# Swapping side chains on a thioesterase minibinder

The target was a thioesterase family protein from Nonomuraea turkmeniaca.

Target sequence: MPPRSEEHARSWLGSGFGYGKALDWRFVTGGPMELGPATVWGRLTIPLVEGEEMTPLERLAVFADSGNGVSFALDFATHVFVNVDLTISLFRAPEGEWTCMDAETVIGPSGRGLTRSTLYDETGQVGTATQTLFVAPR

Starting binder: LSSLSERFRTPTTLRIQRLNDPDAADDDDEAPFGFIGALMRLYFDPDDPESVELLRDFLAAIDNLEVERTFDFKGGRRIRITFTNDDAQ

A model of the two together, with the target as the first chain:
């Protein structure tokens, strides 16, 4: 289990919504808008549906969807990366508010990419995630 | 509900798939926001209660580990959730 950084990463902007601002991001390796693999802890600070608390499984699923975004293989300013799917494989129920992912993205020659992540809660590994990506120039 | 603990007695796979053409998406599906991040736009737009209800149902489907659900969101986004474990082969 990676130790959690004490440093808040600044959220990065999405188009008029606060997903990046809705999480407390603690990078162990990598950083926001930094290319290459990353290890990062995340905690949603607000629920997706106002007034309704999220479960650990919901939090984990939301955070794991960001695996490609934290581990860009190509510059986001010049390329579009679109998740085609998110597959999460767990061998135990996640607990708590914090999820860590250790993510890496690889781009293939035909406008496709793959992201793989190892997922942790505060007590250890809970599983893995994979995303297949559509990748194109902007 | 203790049923969630029972469902993790064996390895469990949750898959969330975009069914719409990613090249033809009407809204920004930007990293790091993926398709769940795009759904969060509905949360910050309180003028569309149907979209909020759909997001709520999507989250509930995750918690319930529903075998298969399909959701049609605004902008032509269509998402399928599937749940599989060793007992469901």
């Amino acid at each position: 289990m990676p130790p959690r950084s004490e440093e808040h990463a600044r959220s990065w902007l999405g188009s008029g919504f606060g997903y990046g601002k809705a999480l407390d991001w603690r990078f162990v390796t990598g950083g926001p808008m930094e290319l290459g693999p990353a290890t990062v802890w995340g905690r949603l600070t607000i629920p997706l549906v106002e007034g309704e608390e999220m479960t650990p499984l919901e939090r984990l699923a939301v955070f794991a969807d960001s695996g490609n975004g934290v581990s860009f293989a190509l510059d986001f300013a010049t390329h579009v990366f679109v998740n085609v799917d998110l597959t999460i494989s767990l061998f135990r129920a996640p607990e708590g508010e914090w999820t860590c992912m250790d993510a890496e993205t690889v781009i293939g020659p035909s406008g496709r990419g793959l992201t793989r992540s190892t997922l942790y809660d505060e007590t250890g590994q809970v599983g893995t995630a994979t995303q297949t990506l559509f990748v194109a120039p902007r | 509900l203790s049923s969630l603990s029972e469902r993790f007695r064996t390895p469990t796979t949750l898959r969330i798939q975009r069914l719409n053409d990613p090249d033809a998406a009407d809204d920004d599906d930007e990293a790091p926001f993926g398709f769940i991040g795009a759904l969060m736009r509905l949360y910050f737009d309180p003028d569309d209660p149907e979209s909020v209800e759909l997001l709520r149902d999507f989250l509930a489907a995750i918690d319930n580990l529903e075998v298969e659900r399909t959701f049609d969101f605004k902008g032509g986004r269509r998402i399928r959730i599937t749940f599989t474990n060793d007992d469901a082969q």

Every structure and binding verdict here came from computation, and none was measured.

## Step 1: L14V, G37S, Y43L

The model said L14->V, G37->S and Y43->L weakened the interface. On the binder's strand, V14 kept the backbone hydrogen bond to target I88, while in a helix S37 gained contact with target Y19 and D65. But loop residue Y43 had rested against target P47 through E50, hydrogen bonding to E50's backbone, and leucine made no lasting contact. That loss may have outweighed the gains, so the starting design remained the template.

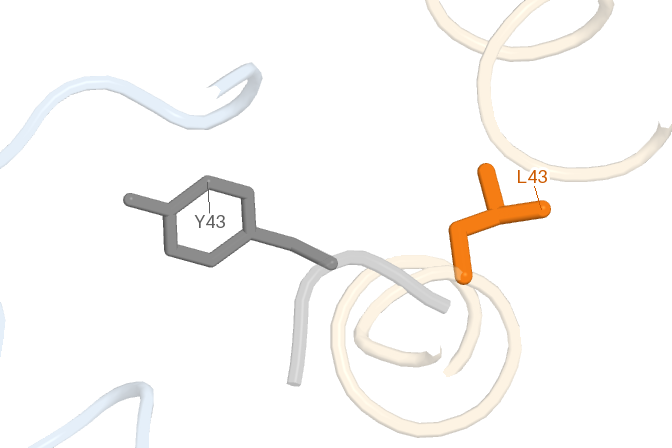
Y43->L with the old binder laid onto the new pose: old side chain gray, new one orange, and no target residue (blue in these close-ups) near enough to draw. These views use one predicted model apiece and draw its polar contacts as dashes; some don't hold up in repeat predictions, and the text doesn't count them.

## Step 2: Q17N, L59E

The short version for Q17->N and L59->E: likely much worse binding. Q17, on the strand, had touched target D85, and helical L59 had leaned on target L48 and E58. The variant had no reliable pose, but swapping a greasy side chain for a negative charge beside E58 was a plausible culprit.

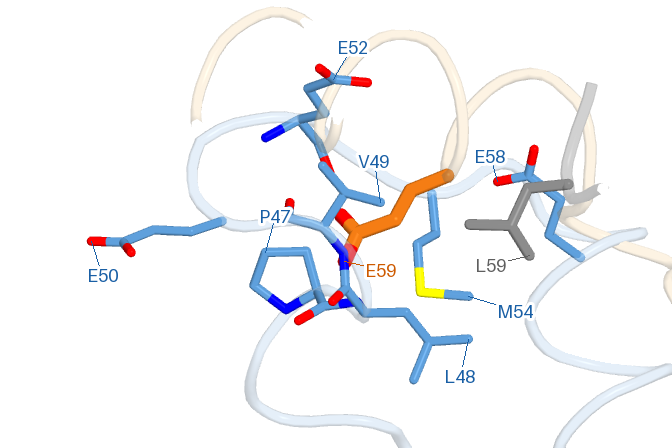
L59->E overlaid on the earlier pose, near target L48, V49, E52 and E58.

## Step 3: L14F, D23R

With L14->F and D23->R introduced, the predicted verdict was no real change. F14 kept its backbone bond and added packing against target L57, A61 and I88, a hydrophobic pocket suited to a ring. Loop residue 23 touched target F134 with either charge. The extra contacts brought no net gain, and the template stayed.

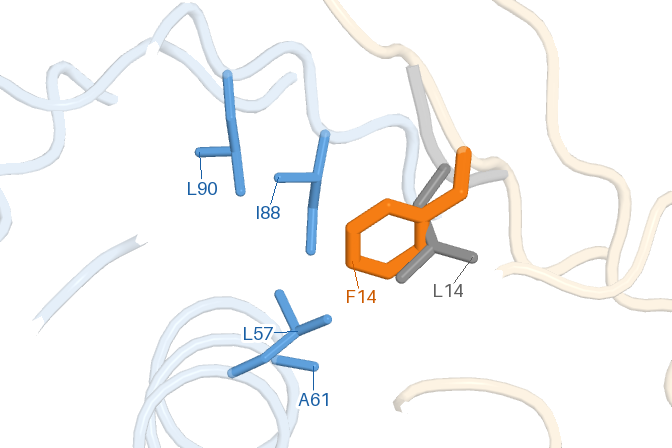
L14->F among target L57, A61, I88 and L90.

## Step 4: L14Q, Y43F

Against the template, L14->Q with Y43->F came out far worse in the prediction, with no dependable pose. Glutamine put a polar amide by that hydrophobic pocket, and phenylalanine removed the hydroxyl from the tyrosine that had bonded to target E50. Either could have hurt.

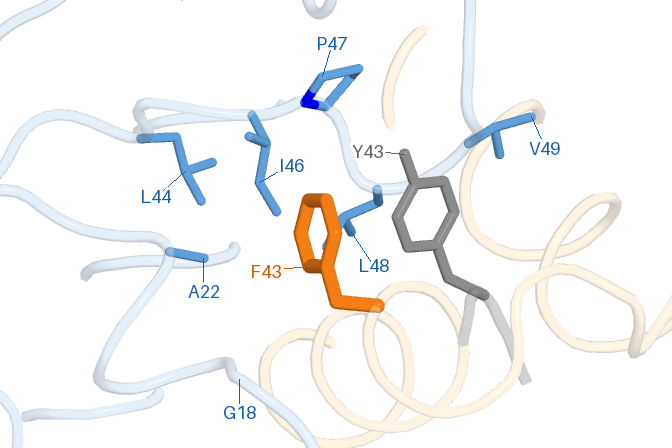
Y43->F overlaid on the earlier pose, near target I46, P47, L48 and V49.

## Step 5: L14V, M40E, R56Y

The model said L14->V, M40->E and R56->Y badly weakened the interface, and it could not place the binder with confidence. Helical M40 had nestled against target Y19 and L48, probably a poor home for a charge. R56, on the next helix, had formed a salt bridge with target E52 that tyrosine could not replace.

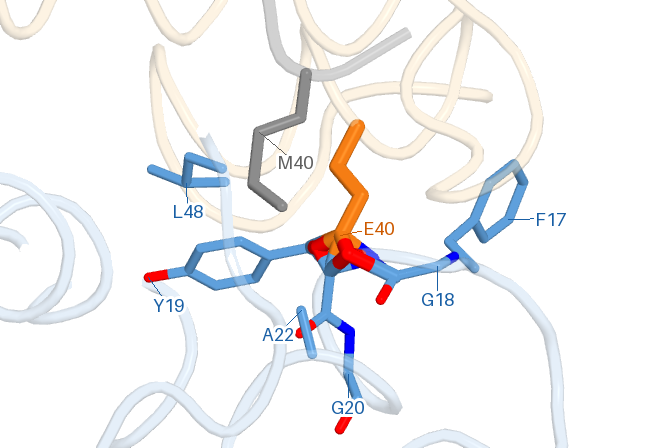
M40->E near target F17, Y19 and L48.

## Step 6: D23Y, E30F

For D23->Y and E30->F, the short version was likely no change. Y23 touched target F134 just as aspartate had. E30, in a short helix, had only grazed target S15, whereas F30 reached target F17. These added rings apparently mattered little, and neither was kept.

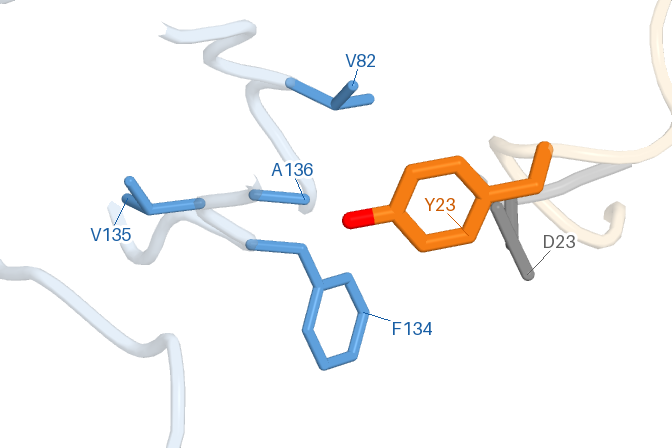
D23->Y beside target V82 and F134.

## Step 7: L4I, F33L

Introducing L4->I and F33->L left predicted binding about level. Residue 4, in the first helix, only brushed target L57 either way. In its loop, residue 33 traded target F17 and Y19 for target L13, suggesting that one hydrophobic contact could stand in for another. The template was unchanged.

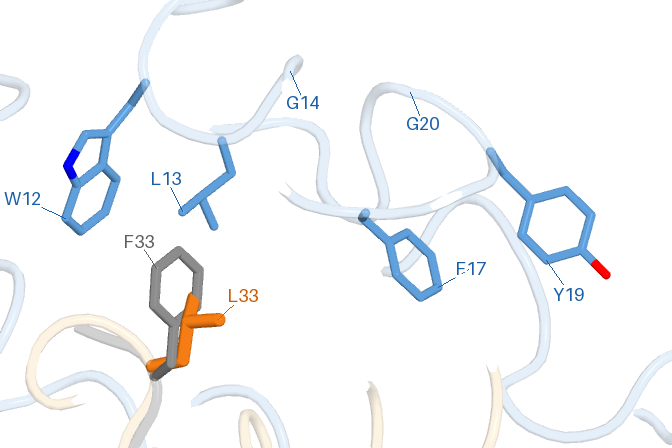
F33->L near target L13, F17 and Y19.

## Step 8: Q17R, M40I

Compared with the template, Q17->R plus M40->I was computed to be equivalent and was not adopted. I40 preserved the hydrophobic contact with target Y19 and L48. R17 still lay against target D85, but binder R15 lost its salt bridge there, perhaps offsetting small gains nearby.

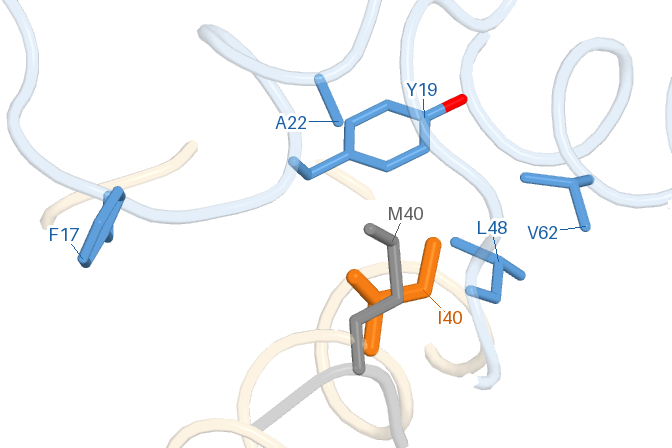
M40->I against target Y19, L48 and V62.

## Step 9: R18V, P32F, R56F

According to the model, R18->V, P32->F and R56->F severely weakened the interface, leaving no trustworthy pose. R18, on the strand, had lain across target V82 and V84 and bonded to N83's backbone, a long reach for valine. Loop residue P32 had sat against target W12 and G69, where a large ring might crowd. The salt bridge to target E52 was also forfeited again.

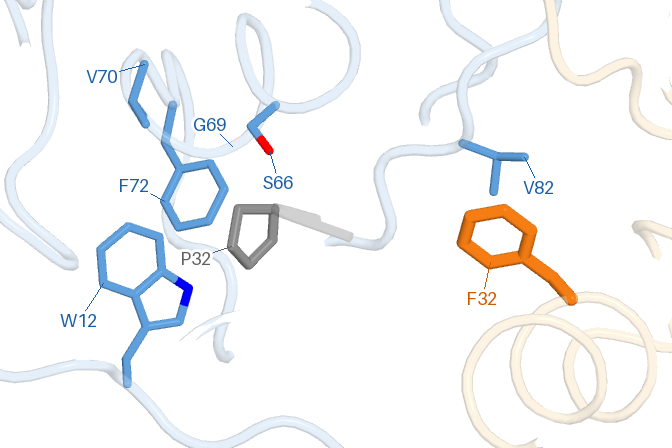
P32->F overlaid on the earlier pose, near target W12, G69 and F72.

## Step 10: F8Y, E30K

In short, F8->Y and E30->K likely changed nothing. Y8, in the first helix, kept phenylalanine's contacts with target L90, R92 and A93, so the hydroxyl seemed tolerated. K30 found target V80 and V82 without a net benefit, and the template stood.

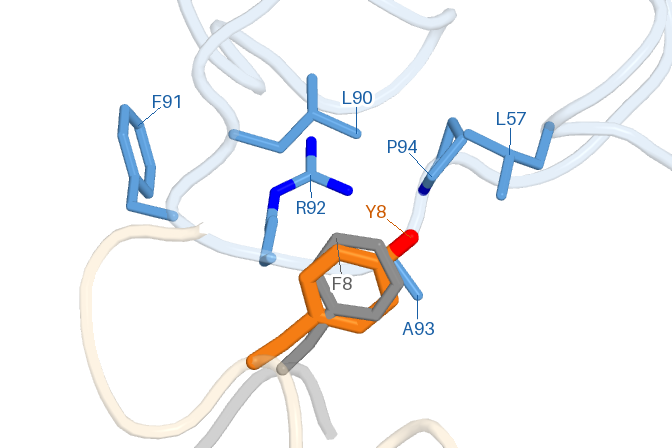
F8->Y against target L90, R92 and A93.

## Step 11: F8Y, Q17K, L59N

With F8->Y, Q17->K and L59->N, the predicted verdict was heavy impairment, and the pose became uncertain. Y8 and a positive charge at 17 had both been tolerated earlier. Suspicion therefore fell on N59, another polar replacement for the leucine that had covered target L48.

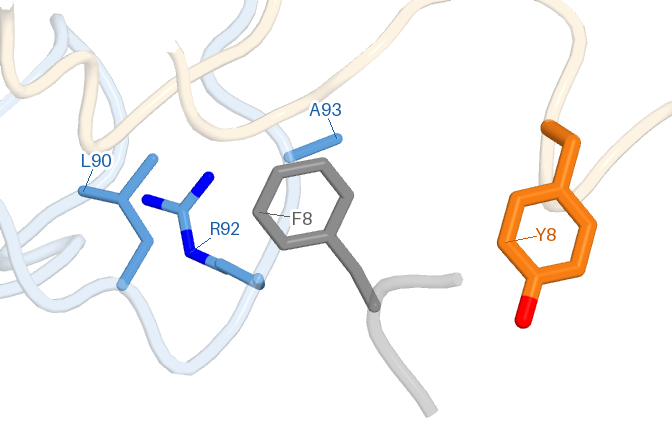
F8->Y overlaid on the earlier pose, beside target L90, R92 and A93.

## Step 12: R15Y, I16M, R41E

Next to the template, R15->Y, I16->M and R41->E gave far worse predicted binding and no convincing pose. On the strand, R15 had formed a salt bridge with target D85, and I16 had paired with and packed against target L86. Helical R41 had no stable contact. Step 8 had tolerated losing that bridge, so the cause remained unclear.

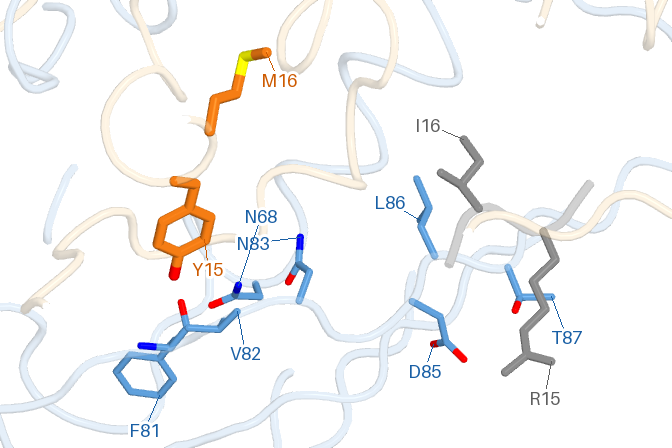
R15->Y and I16->M overlaid on the earlier pose, near target D85, L86 and T87.

## Step 13: P32H, M40L

The model said P32->H and M40->L left the interface about as strong. H32 moved from target W12 and G69 to L13 and F76, so a ring could fit here after all. L40 kept target L48 but lost Y19, suggesting that staying hydrophobic mattered more than exact shape. Neither swap was retained.

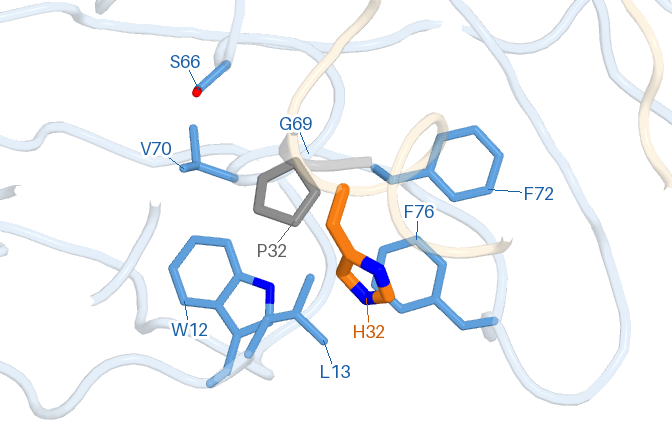
P32->H near target W12, L13 and F76.

## Step 14: P22I, F35I

The short version for P22->I and F35->I: likely much better binding. Loop residue I22 touched target V82 and F134, as proline had. Helical I35 kept its backbone bond to target D65 and its contact with N83 and D85, but exchanged L86 for V84. Binder F33 and G37 gained backbone bonds to target N83 and D65 respectively, while R18 lost its bond to N83. A smaller side chain at 35 may have let the helix settle closer, though neither swap was tested alone. This became the template.

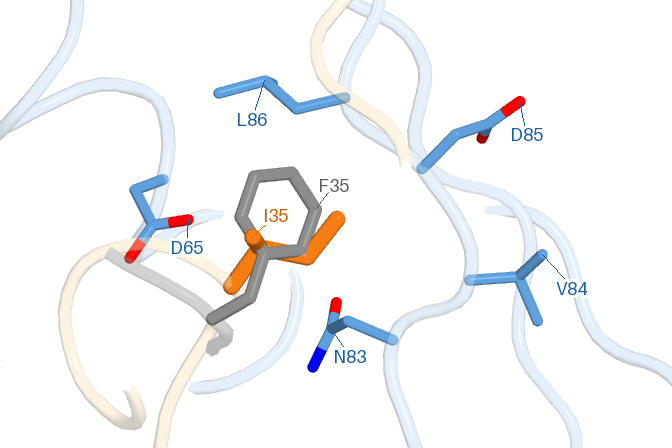
F35->I beside target D65, N83, V84 and D85.

## Step 15: F8Y, I22Q

Introducing F8->Y and I22->Q left the predicted verdict about unchanged. Y8 again held target L90, R92 and A93. Q22 let go of target V82 and F134, while binder D21 and A24 picked up target V84 and V82. Packing by residue 22 thus looked replaceable, but the template kept F8 and I22.

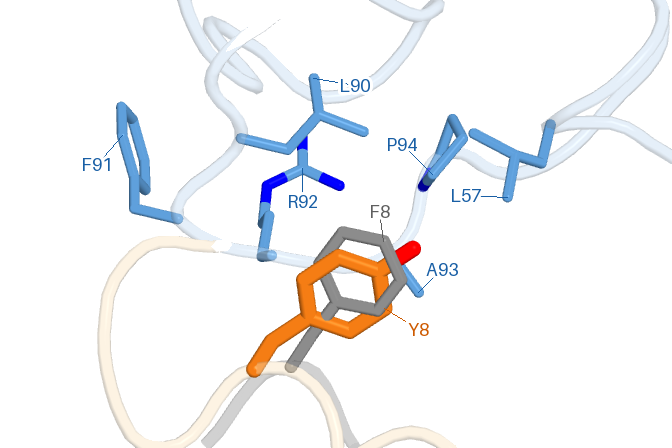
F8->Y next to target L90, R92 and A93.

## Step 16: T12V, P32G, D63Q

Against the template, T12->V, P32->G and D63->Q were computed to bind better. V12, a good strand former, kept the backbone bond to target L90. In the template P32 only skimmed target G69 and F72, but glycine, which is flexible and has the backbone NH that proline lacks, bonded to target F81's backbone. Helical Q63 kept the hydrogen bond to target T55 while removing a negative charge beside target E58. Any of these could have helped, and all three entered the template.

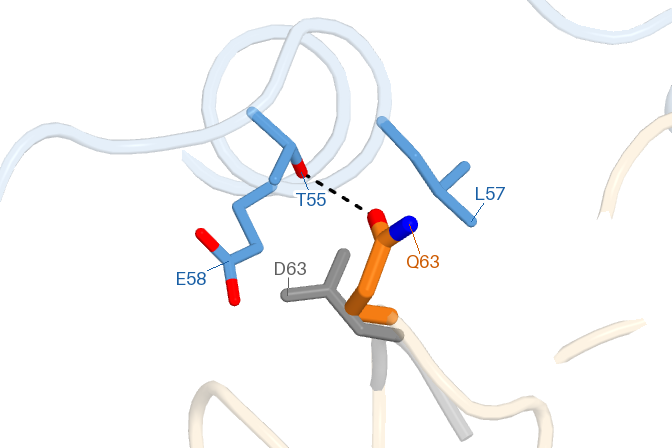
D63->Q beside target T55, L57 and E58.

## Step 17: T10S, L14I

The model said T10->S and L14->I left the interface much as it was. Loop residue 10 stayed clear of the target in both forms. I14 kept its bond to target I88 and reached L57, which binder L65 stopped touching. With no net gain, the template held.

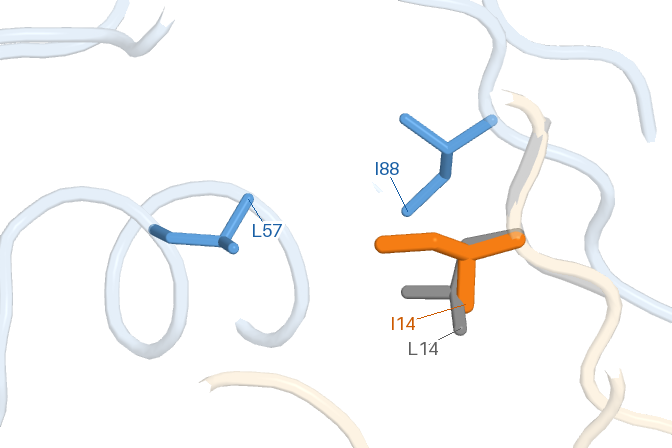
L14->I near target L57 and I88.

## Step 18: V12L, F33T

For V12->L and F33->T, the short version was likely worse binding. The backbone bonds to target L90 and N83 both survived, but threonine lost the ring's contact with target L13, and binder R18 and I35 stopped packing on target V84. Position 33 may have needed more hydrophobic bulk, though L12 could have shared the blame. Both swaps were dropped.

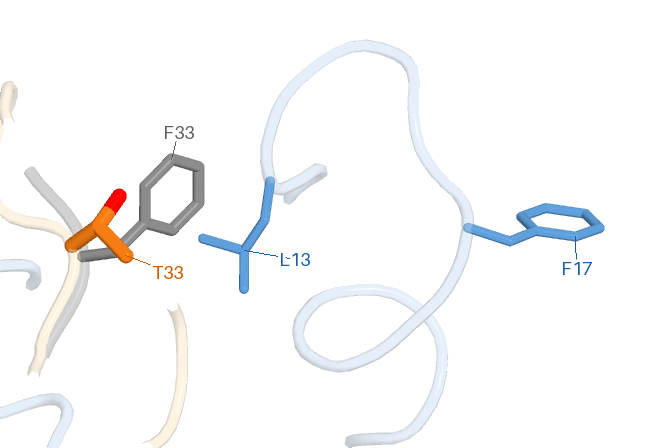
F33->T near target L13 and F17.

## What the target wants

The best design came from step 16 and carried T12->V, P22->I, P32->G, F35->I and D63->Q. It was predicted to bind far better than the start, with a confident interface.

Final binder: LSSLSERFRTPVTLRIQRLNDIDAADDDDEAGFGIIGALMRLYFDPDDPESVELLRDFLAAIQNLEVERTFDFKGGRRIRITFTNDDAQ

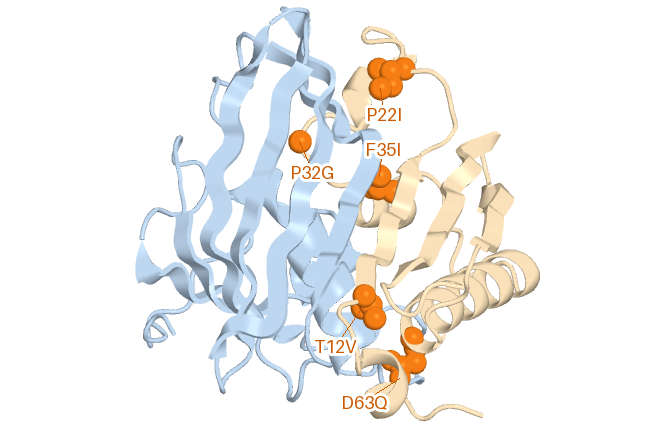
The final complex, with the target pale blue, the binder pale orange and the changed side chains as orange spheres.

The predictions favored a binder strand whose residues 12, 14, 16 and 18 paired backbone to backbone with target L90, I88, L86 and V84, with R15 bridging to D85. Binder residues 35 to 37 offered backbone bonds to target D65, and 32 and 33 bonded to target F81 and N83. Isoleucine at 35, glycine at 32 and neutral glutamine at 63, beside target E58, each arrived in an improved design, though never alone.

Around that frame, the predictions favored an aromatic at binder position 8, leucine, isoleucine or phenylalanine at 14, a sizeable hydrophobe at 33, and hydrophobes at 40 and 59 against target L48. Positions 22, 23 and 30 were forgiving.

The swaps to avoid, judged only from combined changes, were polar residues at 14 or 59, a negative charge at 40, and replacing the R56 that bridged to target E52. Both variants lacking Y43 were also predicted to bind worse, although it was not among the final design's contacts.